# An antibody Fv against a type 1 glutamine amidotransferase-like protein

The starting design is an antibody Fv set against a helical patch and neighbouring loops of a type 1 glutamine amidotransferase-like domain-containing protein from an uncultured Campylobacter species. All structures and binding effects here are model predictions, and experiments might show otherwise.

Target: MTEMFLCSYFAGAATLFEDYARQNVRAKEVLFIPTAANVEEYRDYVDEAKEAFVKMGFTLQILDVSKASEAEAKAKISAAQVLYVSGGNTFYLLRELKKKDLAGLIAKRVRSGELIYVGESAGAMIAAPSVEYASVMDEAGEYGAA

Starting design: VH: QVQLVQSGAEVKKPGASVKVSCKASGYTFTKYSISWVRQAPGQGLEWMGVIRPNGTTKYAQKLQGRVTMTTDTSTSTAYMELRSLRSDDTAVYYCARLISSLINVWGQGTTVTVSS VL: DIQMTQSPSSLSASVGDRVTITCRASEDTKGLLSWYQQKPGKAPKLLIYAADFLNTGVPSRFSGSGSGTDFTLTISSLQPEDFATYYCQQNYRGYTFGQGTKLEIK

Computed backbone of the complex, before any changes:
Amino acid sequence: MTEMFLCSYFAGAATLFEDYARQNVRAKEVLFIPTAANVEEYRDYVDEAKEAFVKMGFTLQILDVSKASEAEAKAKISAAQVLYVSGGNTFYLLRELKKKDLAGLIAKRVRSGELIYVGESAGAMIAAPSVEYASVMDEAGEYGAA
Amino acid sequence: QVQLVQSGAEVKKPGASVKVSCKASGYTFTKYSISWVRQAPGQGLEWMGVIRPNGTTKYAQKLQGRVTMTTDTSTSTAYMELRSLRSDDTAVYYCARLISSLINVWGQGTTVTVSS
Amino acid sequence: DIQMTQSPSSLSASVGDRVTITCRASEDTKGLLSWYQQKPGKAPKLLIYAADFLNTGVPSRFSGSGSGTDFTLTISSLQPEDFATYYCQQNYRGYTFGQGTKLEIK
Repeated sequence: MTEMFLCSYFAGAATLFEDYARQNVRAKEVLFIPTAANVEEYRDYVDEAKEAFVKMGFTLQILDVSKASEAEAKAKISAAQVLYVSGGNTFYLLRELKKKDLAGLIAKRVRSGELIYVGESAGAMIAAPSVEYASVMDEAGEYGAA
Repeated sequence: QVQLVQSGAEVKKPGASVKVSCKASGYTFTKYSISWVRQAPGQGLEWMGVIRPNGTTKYAQKLQGRVTMTTDTSTSTAYMELRSLRSDDTAVYYCARLISSLINVWGQGTTVTVSS
Repeated sequence: DIQMTQSPSSLSASVGDRVTITCRASEDTKGLLSWYQQKPGKAPKLLIYAADFLNTGVPSRFSGSGSGTDFTLTISSLQPEDFATYYCQQNYRGYTFGQGTKLEIK
């Protein structure tokens, strides 16, 4: 079963995710990818997302894909049950994921049901097959599980 | 469908100002930045500036002090005003919507002619 | 502002040729570089984004490469419809364009 939680503002949707997580997540650890925000001037939503996960009882494991080795990133993604991908610059994020060959691994683990994907803004847009489709998804959906 | 519809052609004299409008439809206007780009006849594309959803702006250094970009969220309309016009400001002026930092939709363009 | 310099400013080529256009930025762009095609009287059309991602509907003969400050657009086998002016744009800070490369068919 494929599980994706896509939103435009995670801190505002945290209660919806918390209800889902109570029944479906055994070890409360999230692999937290803030990479999309690295090139942004304003990053408050990243800290708000971290605070929301901590308030839900999650332990955060931070993975900045731009700094981690391909081997480190793949190992952490392979071991995770919950992956959060932050907002920021969608195209910076896409490029950094491609450099470490991570998109296929994430997609495979999400499709198998082994990995719960949580995407905020840019993180939600990369789940789409194209830039134009990502724009349509962003306009249509605000919050919720896929 | 996402559309950006711009105001009509303008003819101005040197020293005047022009204000071009760009009405957006088919998307949530307050979610995306609007960039302005101009192209003089036979010349390349020149980025003019960007206005962000929060109203902050960044202008091309060459135009700093002569350009003002604003929005009206109640009408989903962006505006670009260029002051102290010179003959070399004759161009087609485009508005464009950004996703993150990437232009994904262009307006149809507005021809502004500056002649004495 | 990040300055973008394209090379060459113009070039002539035959159908079937491999064409390469380069773009250099004055500062690190973080790989946020796009390529546009523009035909006379029309708004630009996006070809490549984030240096090397092919936009939907763009033929596979187009490709992009590069990082940091140095980027390349390649057309592997030139077609008659590829006669146009090509622009790079950095999408990191202030979204400036290169001066353009006019591609003419021999």

Numbering runs sequentially along each chain, without an antibody scheme. Heavy Ile99, Ser100 and Leu102 gather around target Phe91 with light Leu32 and Tyr49. Light Asp52 forms salt bridges with target Arg95 and Lys98, while light Lys30, Tyr92 and Arg93 meet the target loop at Val39. Each step alters the best design so far, called the parent sequence.

## Light Ala51Phe

With light Ala51Phe, binding is expected to fall sharply relative to the parent sequence. The CDR-L2 alanine only grazes target Arg95, and the variant cannot be placed with confidence. A phenyl ring may be too bulky here, between two residues that engage that arginine.

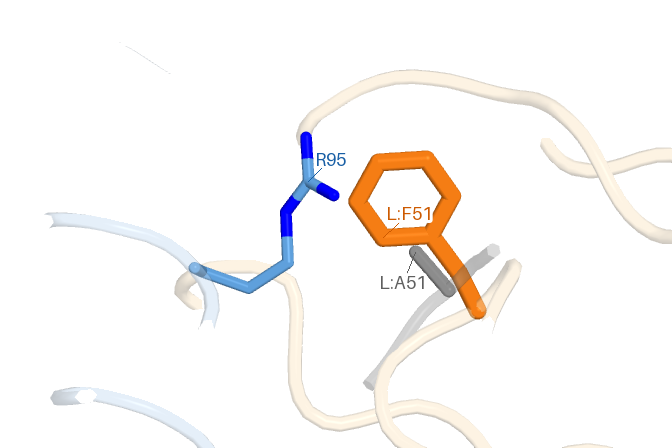
Light Ala51Phe beside target Arg95, with the old side chain gray, the new one orange and target residues blue. These views use one predicted model apiece and draw its polar contacts as dashes; the discussion ignores those that don't recur across predictions.

## Heavy Leu102Arg and light Leu32Phe/Tyr92Arg

Modelled together, heavy Leu102Arg and light Leu32Phe/Tyr92Arg look like a major downgrade. Both leucines originally rest on target Phe91, and light Tyr92 on target Val39. No reliable pose emerges. Putting charges on nonpolar contacts is plausibly costly, but no change can be blamed alone.

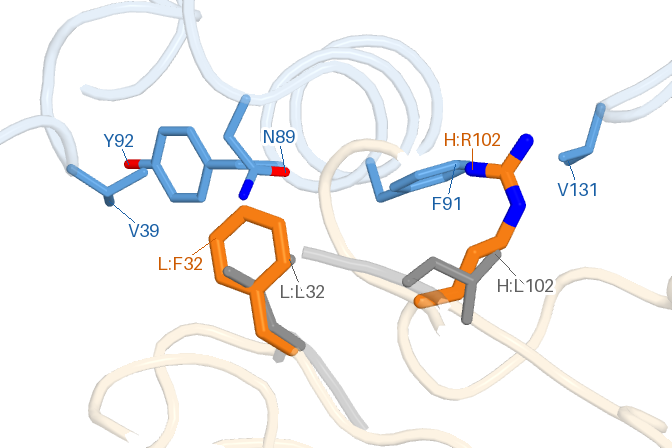
Light Leu32Phe and heavy Leu102Arg, laid onto the earlier pose, with target Val39, Asn89, Phe91, Tyr92 and Val131.

## Heavy Tyr27Phe/Thr28His and light Gly31Trp

For heavy Tyr27Phe/Thr28His with light Gly31Trp, predicted binding strength shrinks greatly. Neither heavy residue has a steady target contact, and light Gly31 merely brushes target Arg95, so lost contacts do not explain the uncertain placement that follows. Tryptophan might crowd CDR-L1, although it is not tested separately.

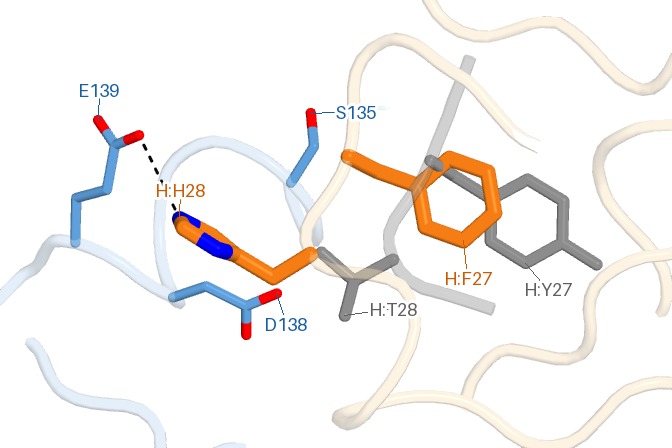
Heavy Thr28His and Tyr27Phe with target Ser135, Asp138 and Glu139.

## Light Phe53Ser

Once light Phe53Ser is introduced, binding is expected to decrease. The CDR-L2 ring lies against target Leu94, Arg95 and Lys98, whereas serine hardly reaches Lys98. A new salt bridge between light Arg93 and target Glu41 does not make up the difference. Arginine and lysine have long hydrocarbon stems, which probably join Leu94 in offering a surface too broad for serine to cover.

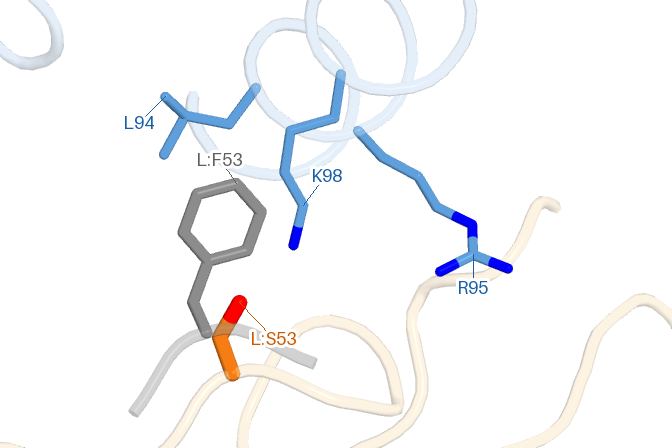
Light Phe53Ser with target Leu94, Arg95 and Lys98.

## Heavy Tyr32Leu/Leu102Lys and light Phe53Tyr

In the model, heavy Tyr32Leu/Leu102Lys with light Phe53Tyr is a severe setback, and the complex has no dependable pose. Leucine cannot reproduce the hydrogen bond from heavy Tyr32 to target Asp138, and lysine brings charge to a position that contacts target Phe91 and Val131. Light Tyr53 keeps an aromatic ring, but its own effect is hidden by the other changes.

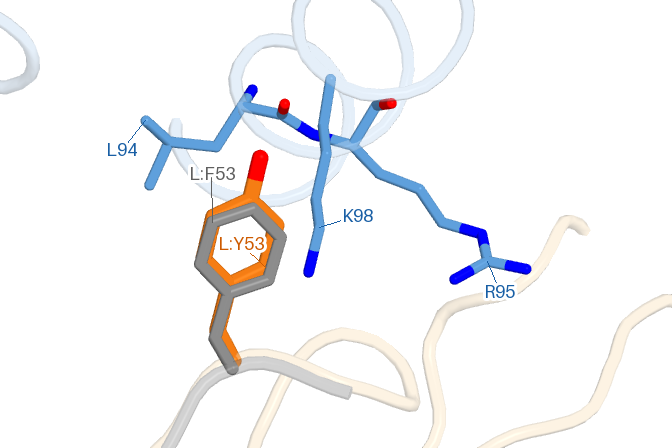
Light Phe53Tyr, laid onto the earlier pose, with target Leu94, Arg95 and Lys98.

## Heavy Leu102Val and light Leu32Gly/Tyr49Met

For heavy Leu102Val with light Leu32Gly/Tyr49Met, computed binding weakens markedly. All three original side chains touch target Phe91, and all three replacements are smaller. The variant finds no convincing placement, perhaps because too much of the enclosure around that ring disappears at once.

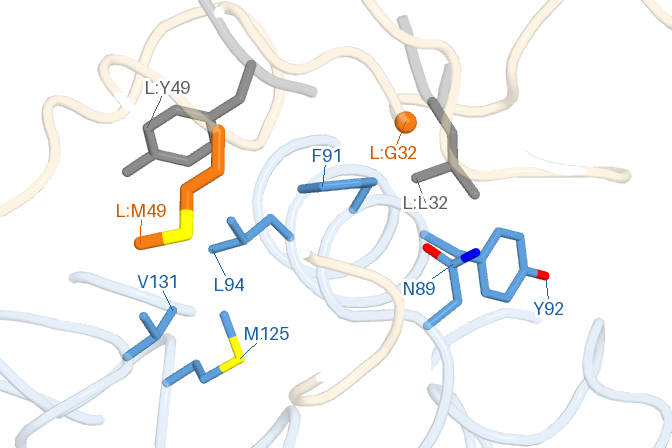
Light Tyr49Met and Leu32Gly with target Asn89, Phe91, Tyr92, Leu94, Met125 and Val131.

## Heavy Ser100Glu

With heavy Ser100Glu, binding is expected to increase. Like serine, the CDR-H3 glutamate hydrogen-bonds to both the backbone and side chain of target Thr90, but it packs against Thr90 instead of Phe91. Its longer reach and carboxylate may suit this polar spot better, though the similar contacts leave the reason uncertain. Heavy Glu100 enters the parent sequence.

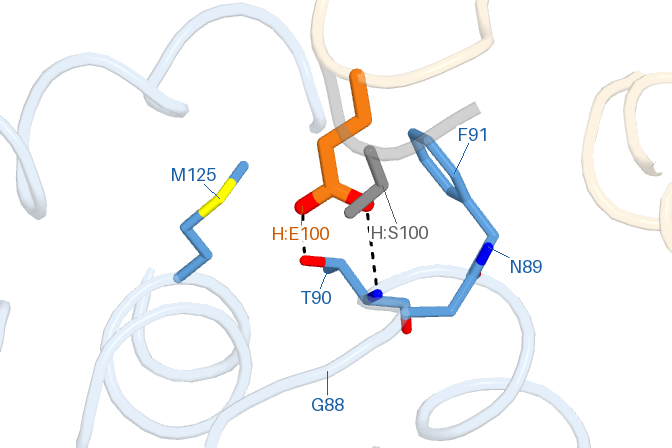
Heavy Ser100Glu with target Gly88, Asn89, Thr90, Phe91 and Met125.

## Light Leu32Met

Light Leu32Met looks like a downgrade in the calculations. Leucine contacts target Phe91 and Tyr92, while methionine meets target Val39 and Asn89 in a shifted pose. Heavy Ile99 trades target Ala134 for Phe91, and light Ala50 loses its packing against target Arg95. Branched leucine seems to fit the two aromatic rings better than a flexible chain of similar size.

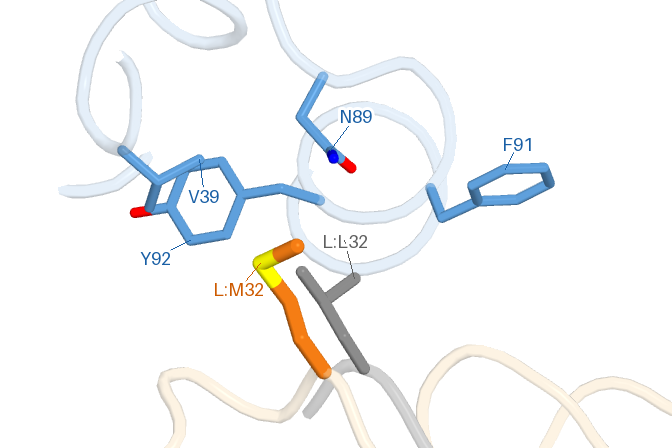
Light Leu32Met with target Val39, Asn89, Phe91 and Tyr92.

## Heavy Glu100Thr and light Asp52Gly/Tyr92Arg

For heavy Glu100Thr with light Asp52Gly/Tyr92Arg, predicted binding drops steeply. The changes disturb the contacts with target Thr90 and Val39 and remove the carboxylate that pairs with target Arg95 and Lys98. With three anchors altered and no trustworthy pose, their separate costs are unknown.

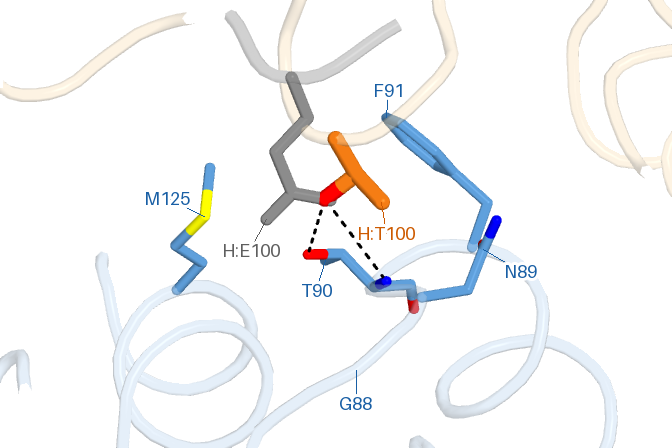
Heavy Glu100Thr with target Gly88, Asn89, Thr90, Phe91 and Met125.

## Heavy Glu100Leu/Leu102Trp and light Leu32Tyr

Once heavy Glu100Leu/Leu102Trp and light Leu32Tyr are combined, binding is expected to be much weaker. A leucine side chain cannot hydrogen-bond to target Thr90, and larger rings replace two leucines that contact target Phe91. Lost polar contacts and crowding could both contribute, but the placement is too uncertain to tell.

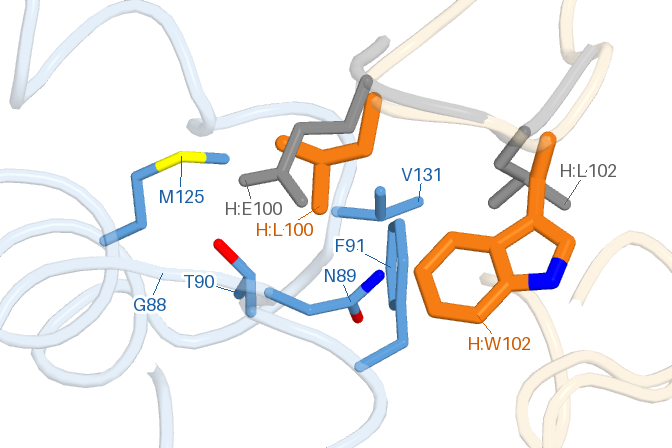
Heavy Glu100Leu and Leu102Trp, laid onto the earlier pose, with target Gly88, Asn89, Thr90, Phe91, Met125 and Val131.

## Heavy Ser33Gly/Asn104Asp and light Lys30Asn

Modelled together, heavy Ser33Gly/Asn104Asp and light Lys30Asn look like an upgrade. Neither heavy position makes a steady target contact before or after, and light Asn30 packs against target Val39 and Tyr92 as lysine does. Heavy Ile99 moves from target Ala134 to Phe91, but that also occurs with light Leu32Met, so the contacts offer no clear explanation. All three changes are carried forward.

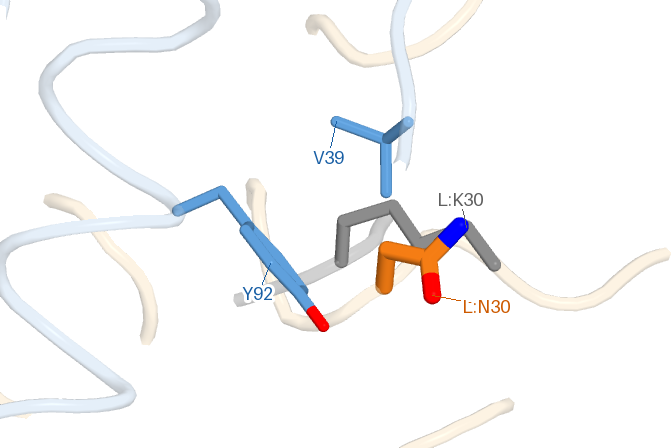
Light Lys30Asn with target Val39 and Tyr92.

## Heavy Thr56Ser and light Thr29Ile/Asn55His

For heavy Thr56Ser with light Thr29Ile/Asn55His, predicted binding strength grows. None of the original residues steadily touches the target, and among the replacements only light His55 does so, faintly, at target Glu132. Light Leu32 regains packing against target Asn89. The benefit may come indirectly from how the loops settle, and all three changes join the parent sequence.

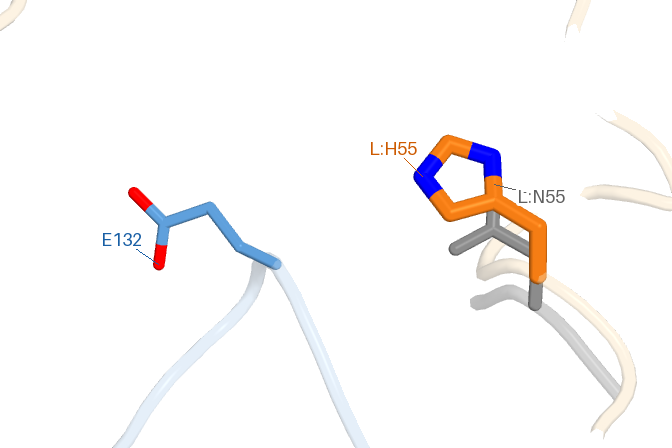
Light Asn55His with target Glu132.

## Heavy Arg97Ala

With heavy Arg97Ala, binding is expected to decrease substantially. In the parent sequence, this CDR-H3 arginine packs against target Glu132 and forms a salt bridge with it, while alanine makes no lasting contact. The pose shifts: heavy Glu100 gains packing on target Met125 but loses its bond to the Thr90 backbone, heavy Ile99 leaves target Glu132, and light Tyr49 loses its bond to the target Ala134 backbone. The arginine thus appears to hold neighbouring contacts in register.

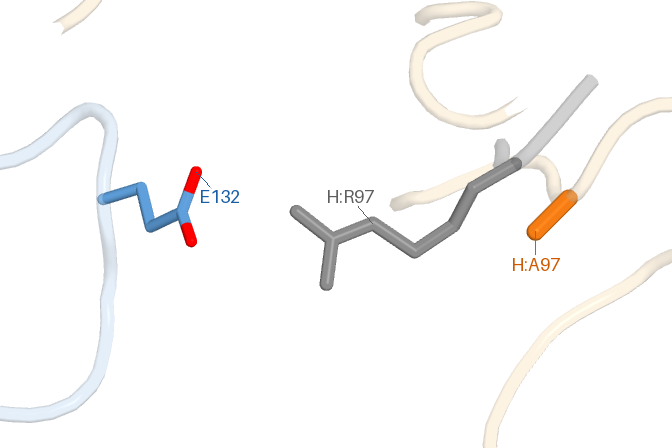
Heavy Arg97Ala with target Glu132.

## Heavy Glu100Asp/Asp104Asn and light Asp52Arg

In the model, heavy Glu100Asp/Asp104Asn with light Asp52Arg is a large downgrade, leaving no credible pose. Light Arg52 would face target Arg95 and Lys98 with like charge, and the shorter heavy Asp100 may not reach target Thr90. Heavy Asp104 only skims target Glu132. Repulsion is a plausible cause, though it is not isolated.

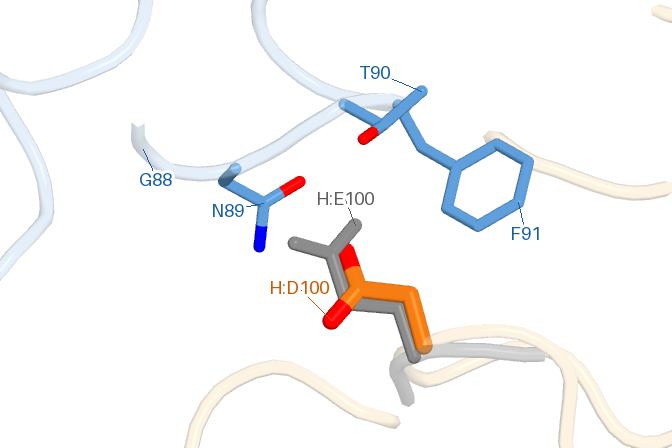
Heavy Glu100Asp, laid onto the earlier pose, with target Gly88, Asn89, Thr90 and Phe91.

## What the target wants from a binder

The best design overall carries heavy Ser33Gly/Thr56Ser/Ser100Glu/Asn104Asp and light Thr29Ile/Lys30Asn/Asn55His. It is predicted to bind far better than the starting design, and its interface is modelled with confidence.

Final design: VH: QVQLVQSGAEVKKPGASVKVSCKASGYTFTKYGISWVRQAPGQGLEWMGVIRPNGSTKYAQKLQGRVTMTTDTSTSTAYMELRSLRSDDTAVYYCARLIESLIDVWGQGTTVTVSS VL: DIQMTQSPSSLSASVGDRVTITCRASEDINGLLSWYQQKPGKAPKLLIYAADFLHTGVPSRFSGSGSGTDFTLTISSLQPEDFATYYCQQNYRGYTFGQGTKLEIK

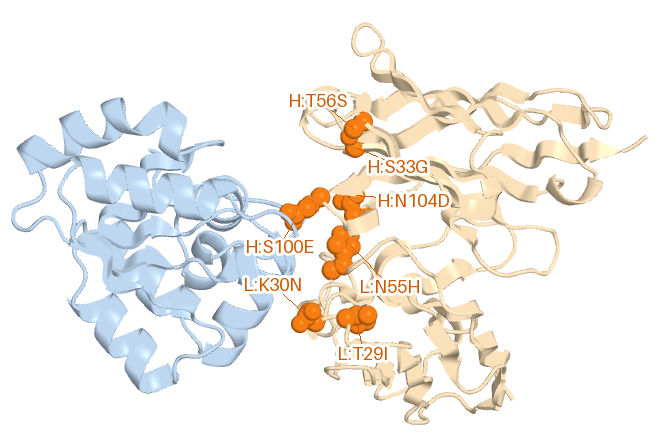
The final complex, with the target pale blue, the binder pale orange and side chains that differ from the start as orange spheres.

The predictions favor a nonpolar centre bordered by matched polar contacts. Target Phe91 is enclosed by leucines at heavy 102 and light 32 and by light Tyr49, while an aromatic ring at light 53 covers target Leu94, Arg95 and Lys98. Around these sit glutamate at heavy 100 for target Thr90, arginine at heavy 97 for target Glu132, and aspartate at light 52 for target Arg95 and Lys98. Light Asn30, Tyr92 and Arg93 hold the target Val39 loop.

Single changes argue against bulk at light 51, methionine at light 32, and small side chains at light 53 or heavy 97. Combined changes suggest, less firmly, avoiding charged or resized side chains around target Phe91 and positive charge opposite target Arg95 and Lys98.